Researcher: How does a small helical binder grip a surface where acidic side chains, costly to strip of water, lie among aromatic rings that favor burial? The target is an exonuclease domain-containing protein from Limimaricola.

Target sequence: MTNDYTNDLVFLDFEASSLAPDSWPVEIGLSWLTDTGEIESHARLIRRHPNWSMEAWSTQSEDLHSISYQVLETEGVEAANAAKWFLSNTRGRRIGSDAPEFEMKWLRRLLETSFDASAVDREIARVQDFYALIEPMLSEQSLDTFFERLARLPAPHRAGPDSSRYAKALKAAFDRR

Starting binder: MYDYILELATSEENAEVNDEILSKVRELIELGANDVKYRVQLKRFIHEIKVGRKHEKPFEPDEVIEELDELLRLAEEGQ

Modelled complex:
């Protein structure tokens, strides 16, 4: 009998120019557990939009994520394309974050390059605390397994791998069932 | 996991409250062996501390003590 991994969750993570209020997203990552038990993890580097100030670029954040400004300019996609990619990959799903206030801020910064305020408000409201999303799905024992696994997974400060940790922990929790 | 919890409680960022935090964490560890519900909440709190430090928004000492006291209350109810 195969395990049933059916769920509608996607885990969102950003790397950002800094932690300042006017910081902007440099990398967006989306990860999820498929209904067949595979981990999908996808990320996009984001080229700086002209409205985003270089004053919000910090060497501390760059030291953490190891993404140079030059890499963003040469490998990053346009902000509008990253926004469209986000919408396409999250349509019909619930979005989990470990720090919703930060992900909501950076998601707002991203989406406002392409969408009006009303649409942006609707989209950022979709971001929820990951625990609120997994808690009703899992027994106490499965939650225990989730956090045990999460604590052992490395967090390399890149949006794809960082977000995939939650999907991998969810798989471990389902396997414990 | 318990060693990781003790490491967090003894970090230099929490030096002003280290003795009280260490005492409460040790008590929680003793209680946690007996109740999975309590272990989940403690692990969740440890994760929240890590997320806060990642975002340069560490819990204030009073907030840490308040949360540990709440976890102790919940753990005692689970006895």

Modeller: It begins by laying its third helix along the site, with basic residues facing the target's Asp144 and Asp162, and His47 among the target's Phe130, Phe147, Leu150 and Tyr166. Every structure and binding outcome here is computed, not measured. Each design is compared with its parent, the best binder so far.

Researcher: Does substituting the binder with p.Ala15Pro and p.Glu48Arg help or hurt?

Modeller: It helps, by prediction, and this becomes the parent. Neither position 15 in helix 2 nor position 48 in helix 3 touches the target steadily, before or after. Arginine might suit an acidic target, but the contacts offer no explanation.

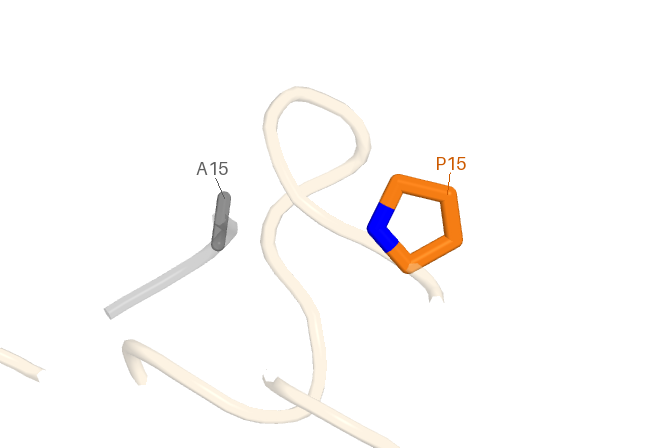
The p.Ala15Pro site, old binder laid onto the new pose, with the old side chain gray, the new orange, and no target residue (otherwise blue) close enough to draw. Dashes in these pictures mark polar contacts in a single prediction; a bond that most other predictions lack is treated as absent in the text.

Researcher: Does a design with p.His55Met and p.Glu56Arg gain or lose affinity?

Modeller: It loses much of its predicted affinity. Met55, at the end of helix 3, keeps the histidine's contact with target Phe102 and adds Trp106. In the following loop, Glu56 lies against target Leu19 and hydrogen-bonds to Gln60, whereas arginine only grazes Leu19. That loss may outweigh the added packing.

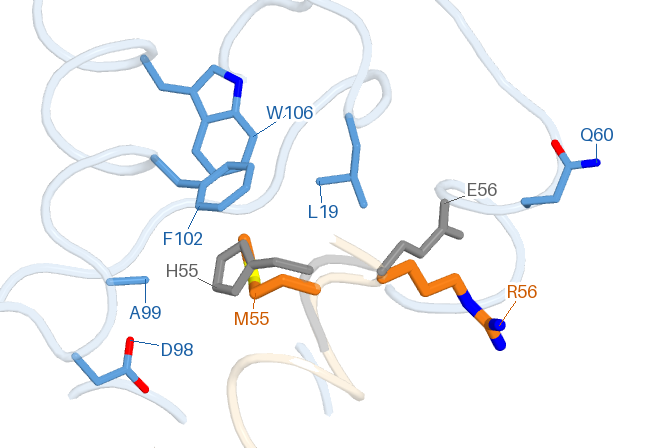
Substitutions p.His55Met and p.Glu56Arg with target Leu19, Gln60, Phe102 and Trp106.

Researcher: p.Arg39Gln with p.Lys50Tyr: good idea or bad for binding?

Modeller: Bad; predicted binding drops sharply, and no reliable pose emerges. In the parent's helix 3, Arg39 forms a salt bridge with target Asp144, which neutral glutamine cannot reproduce. Lys50 only brushes target Ala151, though its replacement could also contribute.

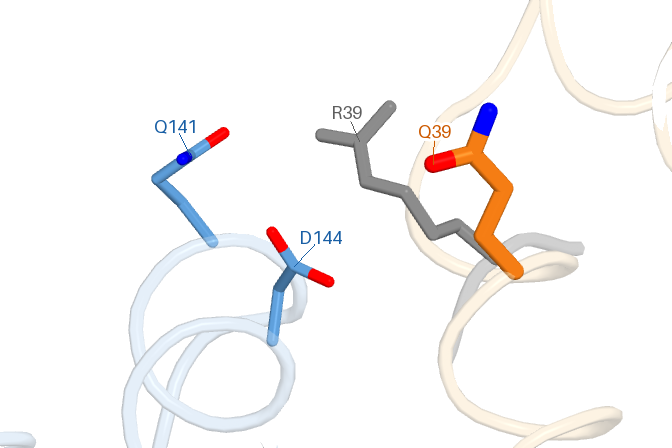
Substitution p.Arg39Gln, laid onto the parent's pose, with target Gln141 and Asp144.

Researcher: Do p.Arg44His and p.His47Arg help or hurt?

Modeller: They hurt badly in the prediction, leaving the placement uncertain. In the middle of helix 3, the parent's Arg44 rests on target Tyr131 and Phe147, while His47 fills the aromatic cluster and hydrogen-bonds to target Tyr166. The swap plausibly shortens one side chain too much and puts a long, charged one into nonpolar surroundings.

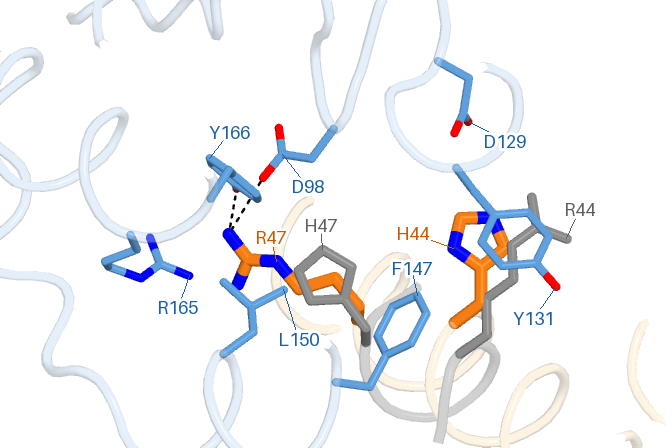
Substitutions p.Arg44His and p.His47Arg with target Tyr131, Phe147, Leu150 and Tyr166.

Researcher: Is affinity gained or lost with p.Val40Ala and p.Lys43Glu?

Modeller: Much is lost, in the model, and the binder docks differently. In helix 3, Val40 covers target Leu143, Asp144 and Phe147; alanine meets Phe147 and Glu148 instead. Lys43 pairs with target Asp144 and Glu148, whereas glutamate ends up near the like-charged Asp98. Reduced packing and charge repulsion are both plausible causes.

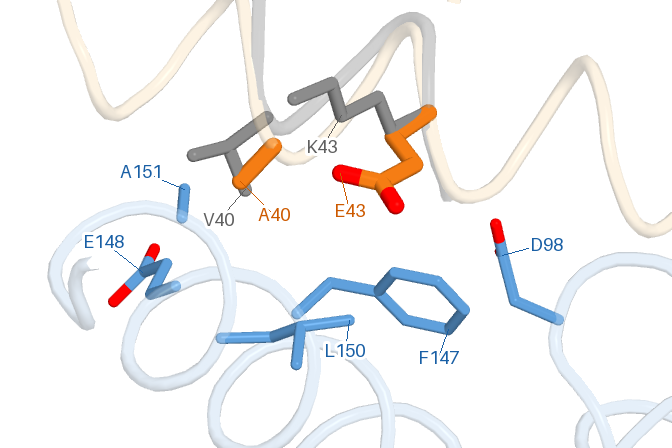
Substitutions p.Val40Ala and p.Lys43Glu, old binder laid onto the new pose, with target Asp98, Phe147 and Glu148.

Researcher: Are p.Arg44Lys and p.Glu56Lys a good idea?

Modeller: No; predicted binding drops. Lys44 retains arginine's contacts with target Tyr131 and Phe147, but Lys56 gives up the bond to target Gln60 and scarcely reaches Leu19. Binder Lys54 also loses its salt bridge to target Asp162, and binder Lys57 leaves target Phe102, suggesting that this end of the interface loosens.

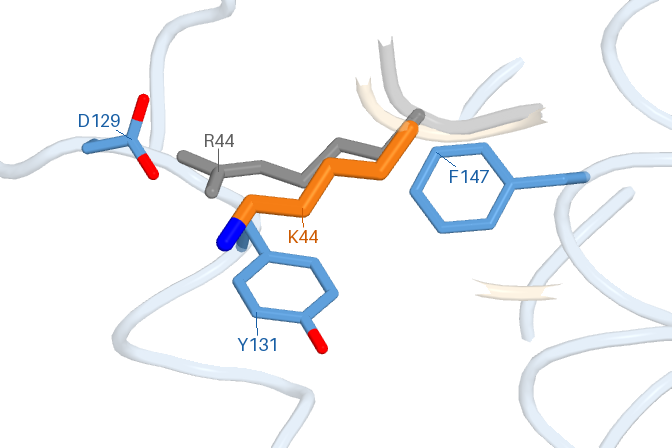
Substitution p.Arg44Lys with target Asp129, Tyr131 and Phe147.

Researcher: Do p.Gln41His and p.Glu76Arg help or hurt?

Modeller: They help greatly, by prediction, and join the earlier pair in the new parent. Gln41, in helix 3, hydrogen-bonds to target Tyr131 in the starting design but has no steady contact in its immediate parent; nor does His41, or either residue at position 76 in helix 4. Binder His55 gains target Ala99 while binder Val40 loses target Phe147, which hardly explains so large a change.

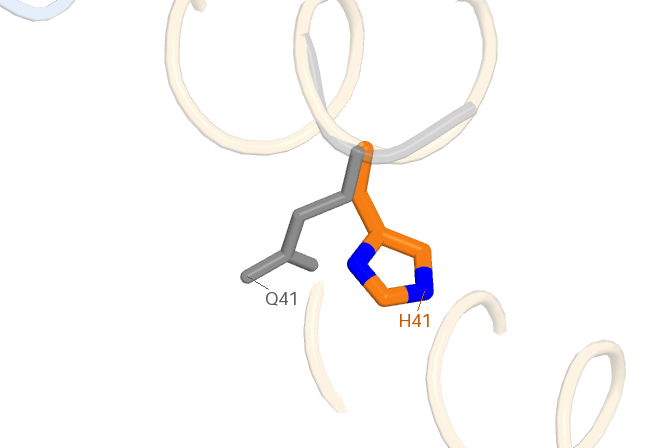
The p.Gln41His site, with no target residue close enough to draw.

Researcher: Does affinity rise or fall with p.Arg39His and p.Lys50Tyr?

Modeller: Predicted affinity falls steeply. His39 hardly reaches target Asp144, so arginine's salt bridge goes. Tyr50 settles against target Ala155, the pose shifts, and binder Lys54 parts from target Asp162. Both replacements of Arg39 come with Tyr50, so either position could be responsible.

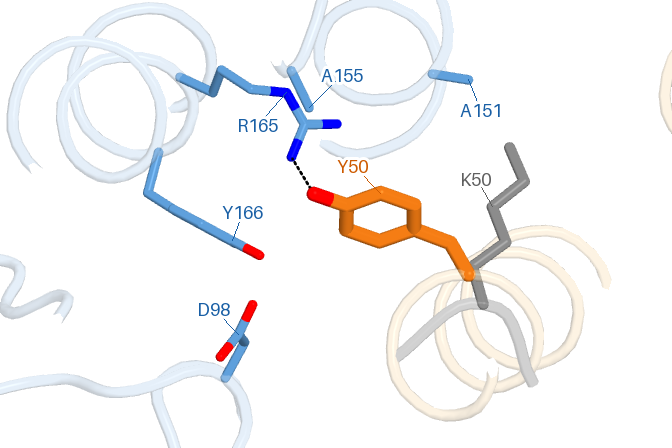
Substitution p.Lys50Tyr with target Ala151, Ala155 and Tyr166.

Researcher: p.His41Lys with p.Arg73Lys: good idea or bad?

Modeller: Bad; modelled binding drops sharply. Neither position 41 nor position 73, in helix 4, contacts the target steadily in either design. Binder Lys43 regains its bridge to target Glu148, but the binder's Lys54 loses target Asp162 and its His55 loses target Ala99. Any effect appears indirect.

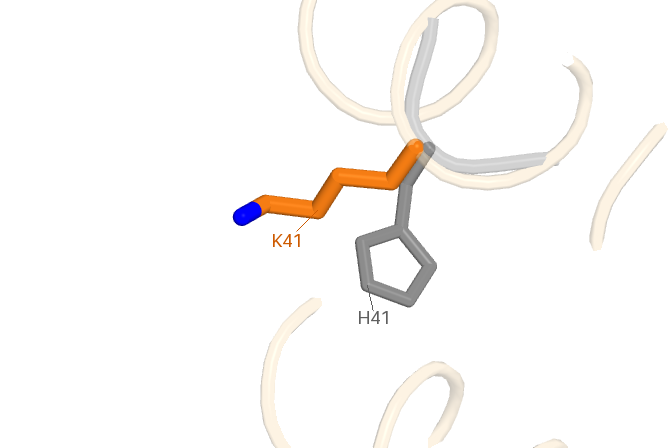
The p.His41Lys site, with no target residue close enough to draw.

Researcher: Do p.Asp3Glu and p.Glu12Phe help or hurt?

Modeller: Neither; predicted binding is about the same, and the parent stays. Position 3 in helix 1 and position 12 in a loop make no lasting target contact, before or after. The bridge from binder Lys43 to target Glu148 appears here too, without evident benefit.

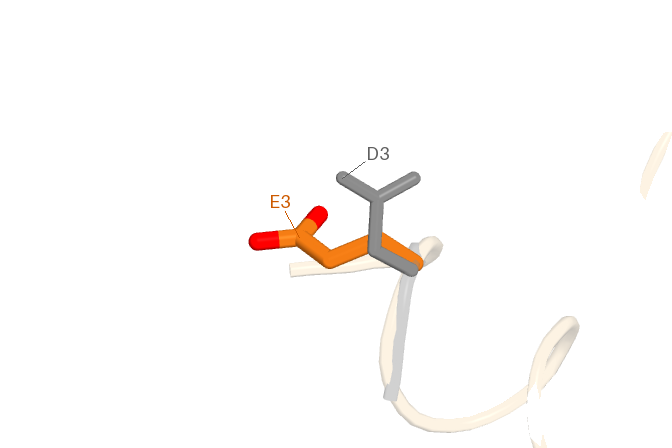
The p.Asp3Glu site, with no target residue close enough to draw.

Researcher: Does a design with p.His47Phe and p.Lys57Phe gain or lose affinity?

Modeller: It loses heavily, as modelled. Phe47 keeps histidine's packing partners and adds target Asp98, but cannot hydrogen-bond to Tyr166. Phe57, in the loop, still touches target Phe102 but forfeits lysine's salt bridge with Glu101. Packing alone seems a poor replacement for these polar links.

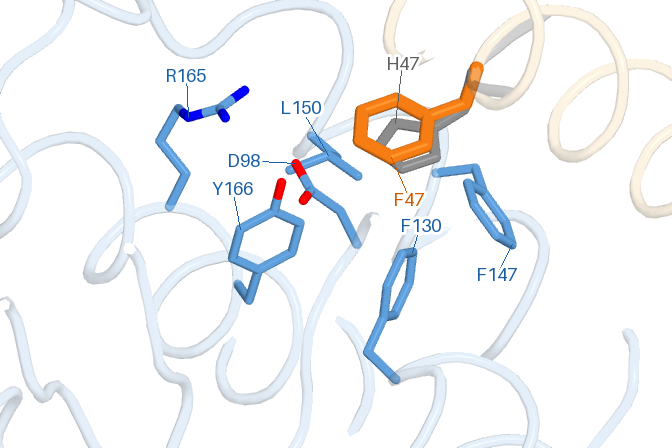
Substitution p.His47Phe with target Asp98, Phe130, Phe147, Leu150 and Tyr166.

Researcher: Are p.Lys43Tyr and p.Glu56Asp a good idea for binding?

Modeller: No; it is predicted to weaken. Tyr43 lies against target Phe147 and Glu148 without lysine's bridge to Asp144, and binder His47 slips off that phenylalanine. Asp56 keeps the charge yet misses target Gln60 and only skims Leu19, suggesting that glutamate's reach matters.

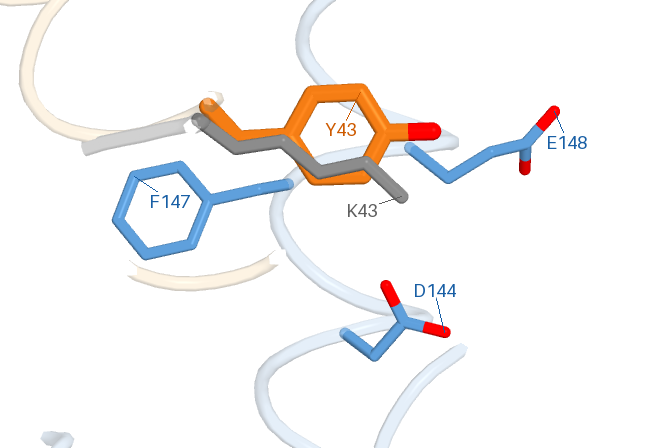
Substitution p.Lys43Tyr with target Asp144, Phe147 and Glu148.

Researcher: Do p.Val36Lys and p.Arg44Tyr help or hurt?

Modeller: They hurt greatly, by prediction. Early in helix 3, Val36 nestles against target Glu140, Gln141 and Asp144; lysine merely grazes the first two, despite its complementary charge. Tyr44 keeps arginine's partners and adds target Phe130 and a hydrogen bond to Asp129. Binder Val40 and His55 gain target Tyr131 and Trp106 respectively, but binder Arg39 and His47 lose packing against target Asp144 and Phe147. The new contacts may come at the expense of the helix's fit.

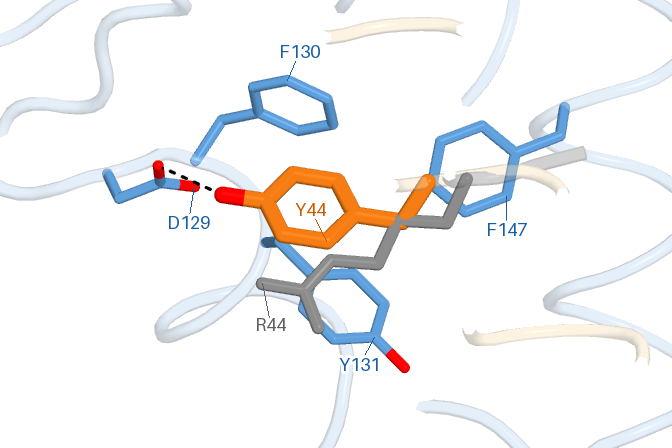
Substitution p.Arg44Tyr with target Asp129, Phe130, Tyr131 and Phe147.

Researcher: Is affinity gained or lost with p.Val40Lys and p.Val51His?

Modeller: The predicted loss is large, with no dependable pose. In the parent's helix 3, Val40 sits against target Leu143 and Asp144, and Val51 against target Asp98. Longer or bulkier polar side chains may not fit these spots, even beside acids.

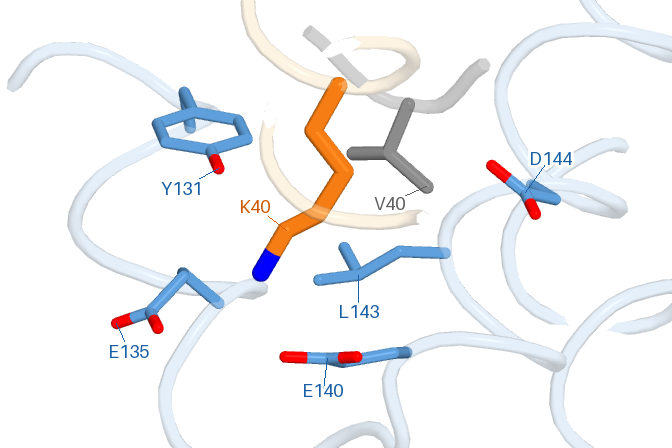
Substitution p.Val40Lys with target Tyr131, Glu140, Leu143 and Asp144.

Researcher: p.His55Tyr with p.Lys57Glu: good idea or bad?

Modeller: Bad; expected binding falls sharply, and the docking is unresolved. The parent's His55 touches target Ala99 and Phe102, where tyrosine may fit poorly. Glu57 would replace lysine's attraction to target Glu101 with likely repulsion.

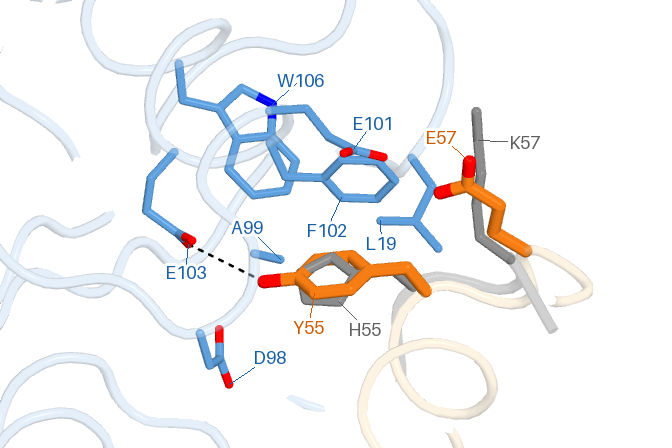
Substitutions p.His55Tyr and p.Lys57Glu with target Ala99, Glu101, Phe102 and Trp106.

Researcher: Which design is best overall?

Modeller: The one carrying p.Ala15Pro, p.Gln41His, p.Glu48Arg and p.Glu76Arg. It has a confidently modelled interface and far better predicted binding than the start.

Final binder: MYDYILELATSEENPEVNDEILSKVRELIELGANDVKYRVHLKRFIHRIKVGRKHEKPFEPDEVIEELDELLRLAREGQ

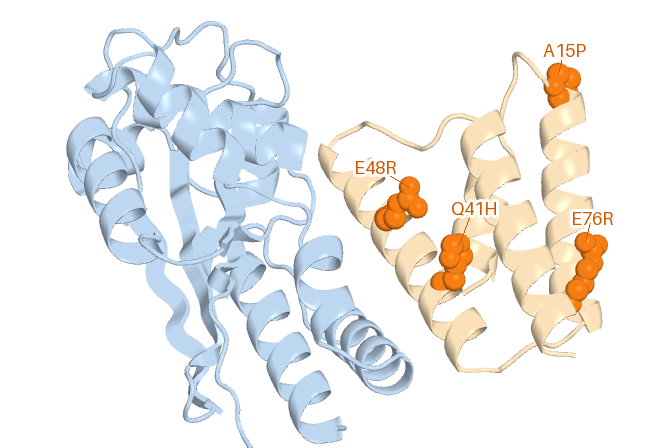
The final complex, with the target pale blue, the binder pale orange, and side chains differing from the start as orange spheres.

Researcher: What does this target want from a binder?

Modeller: The predictions favor keeping the contact face of helix 3 and its loop, though paired substitutions make each position's role an inference. That means compact valines at 36, 40 and 51, and positive side chains at 39 and 43 for target Asp144, at 54 for Asp13 and Asp162, and at 57 for Glu101. Binder Arg44 lies across target Tyr131 and Phe147, and binder His47 combines packing with a hydrogen bond to target Tyr166. Binder His55 covers target Ala99 and Phe102, while binder Glu56 reaches target Gln60.

The predictions disfavor reversing those charges, resizing the valines, or trading polar links for aromatic bulk. Both predicted gains come from positions without steady target contact, and both include a glutamate-to-arginine change. Extra positive charge away from the contact face may therefore suit this acidic target, but no design isolates that effect.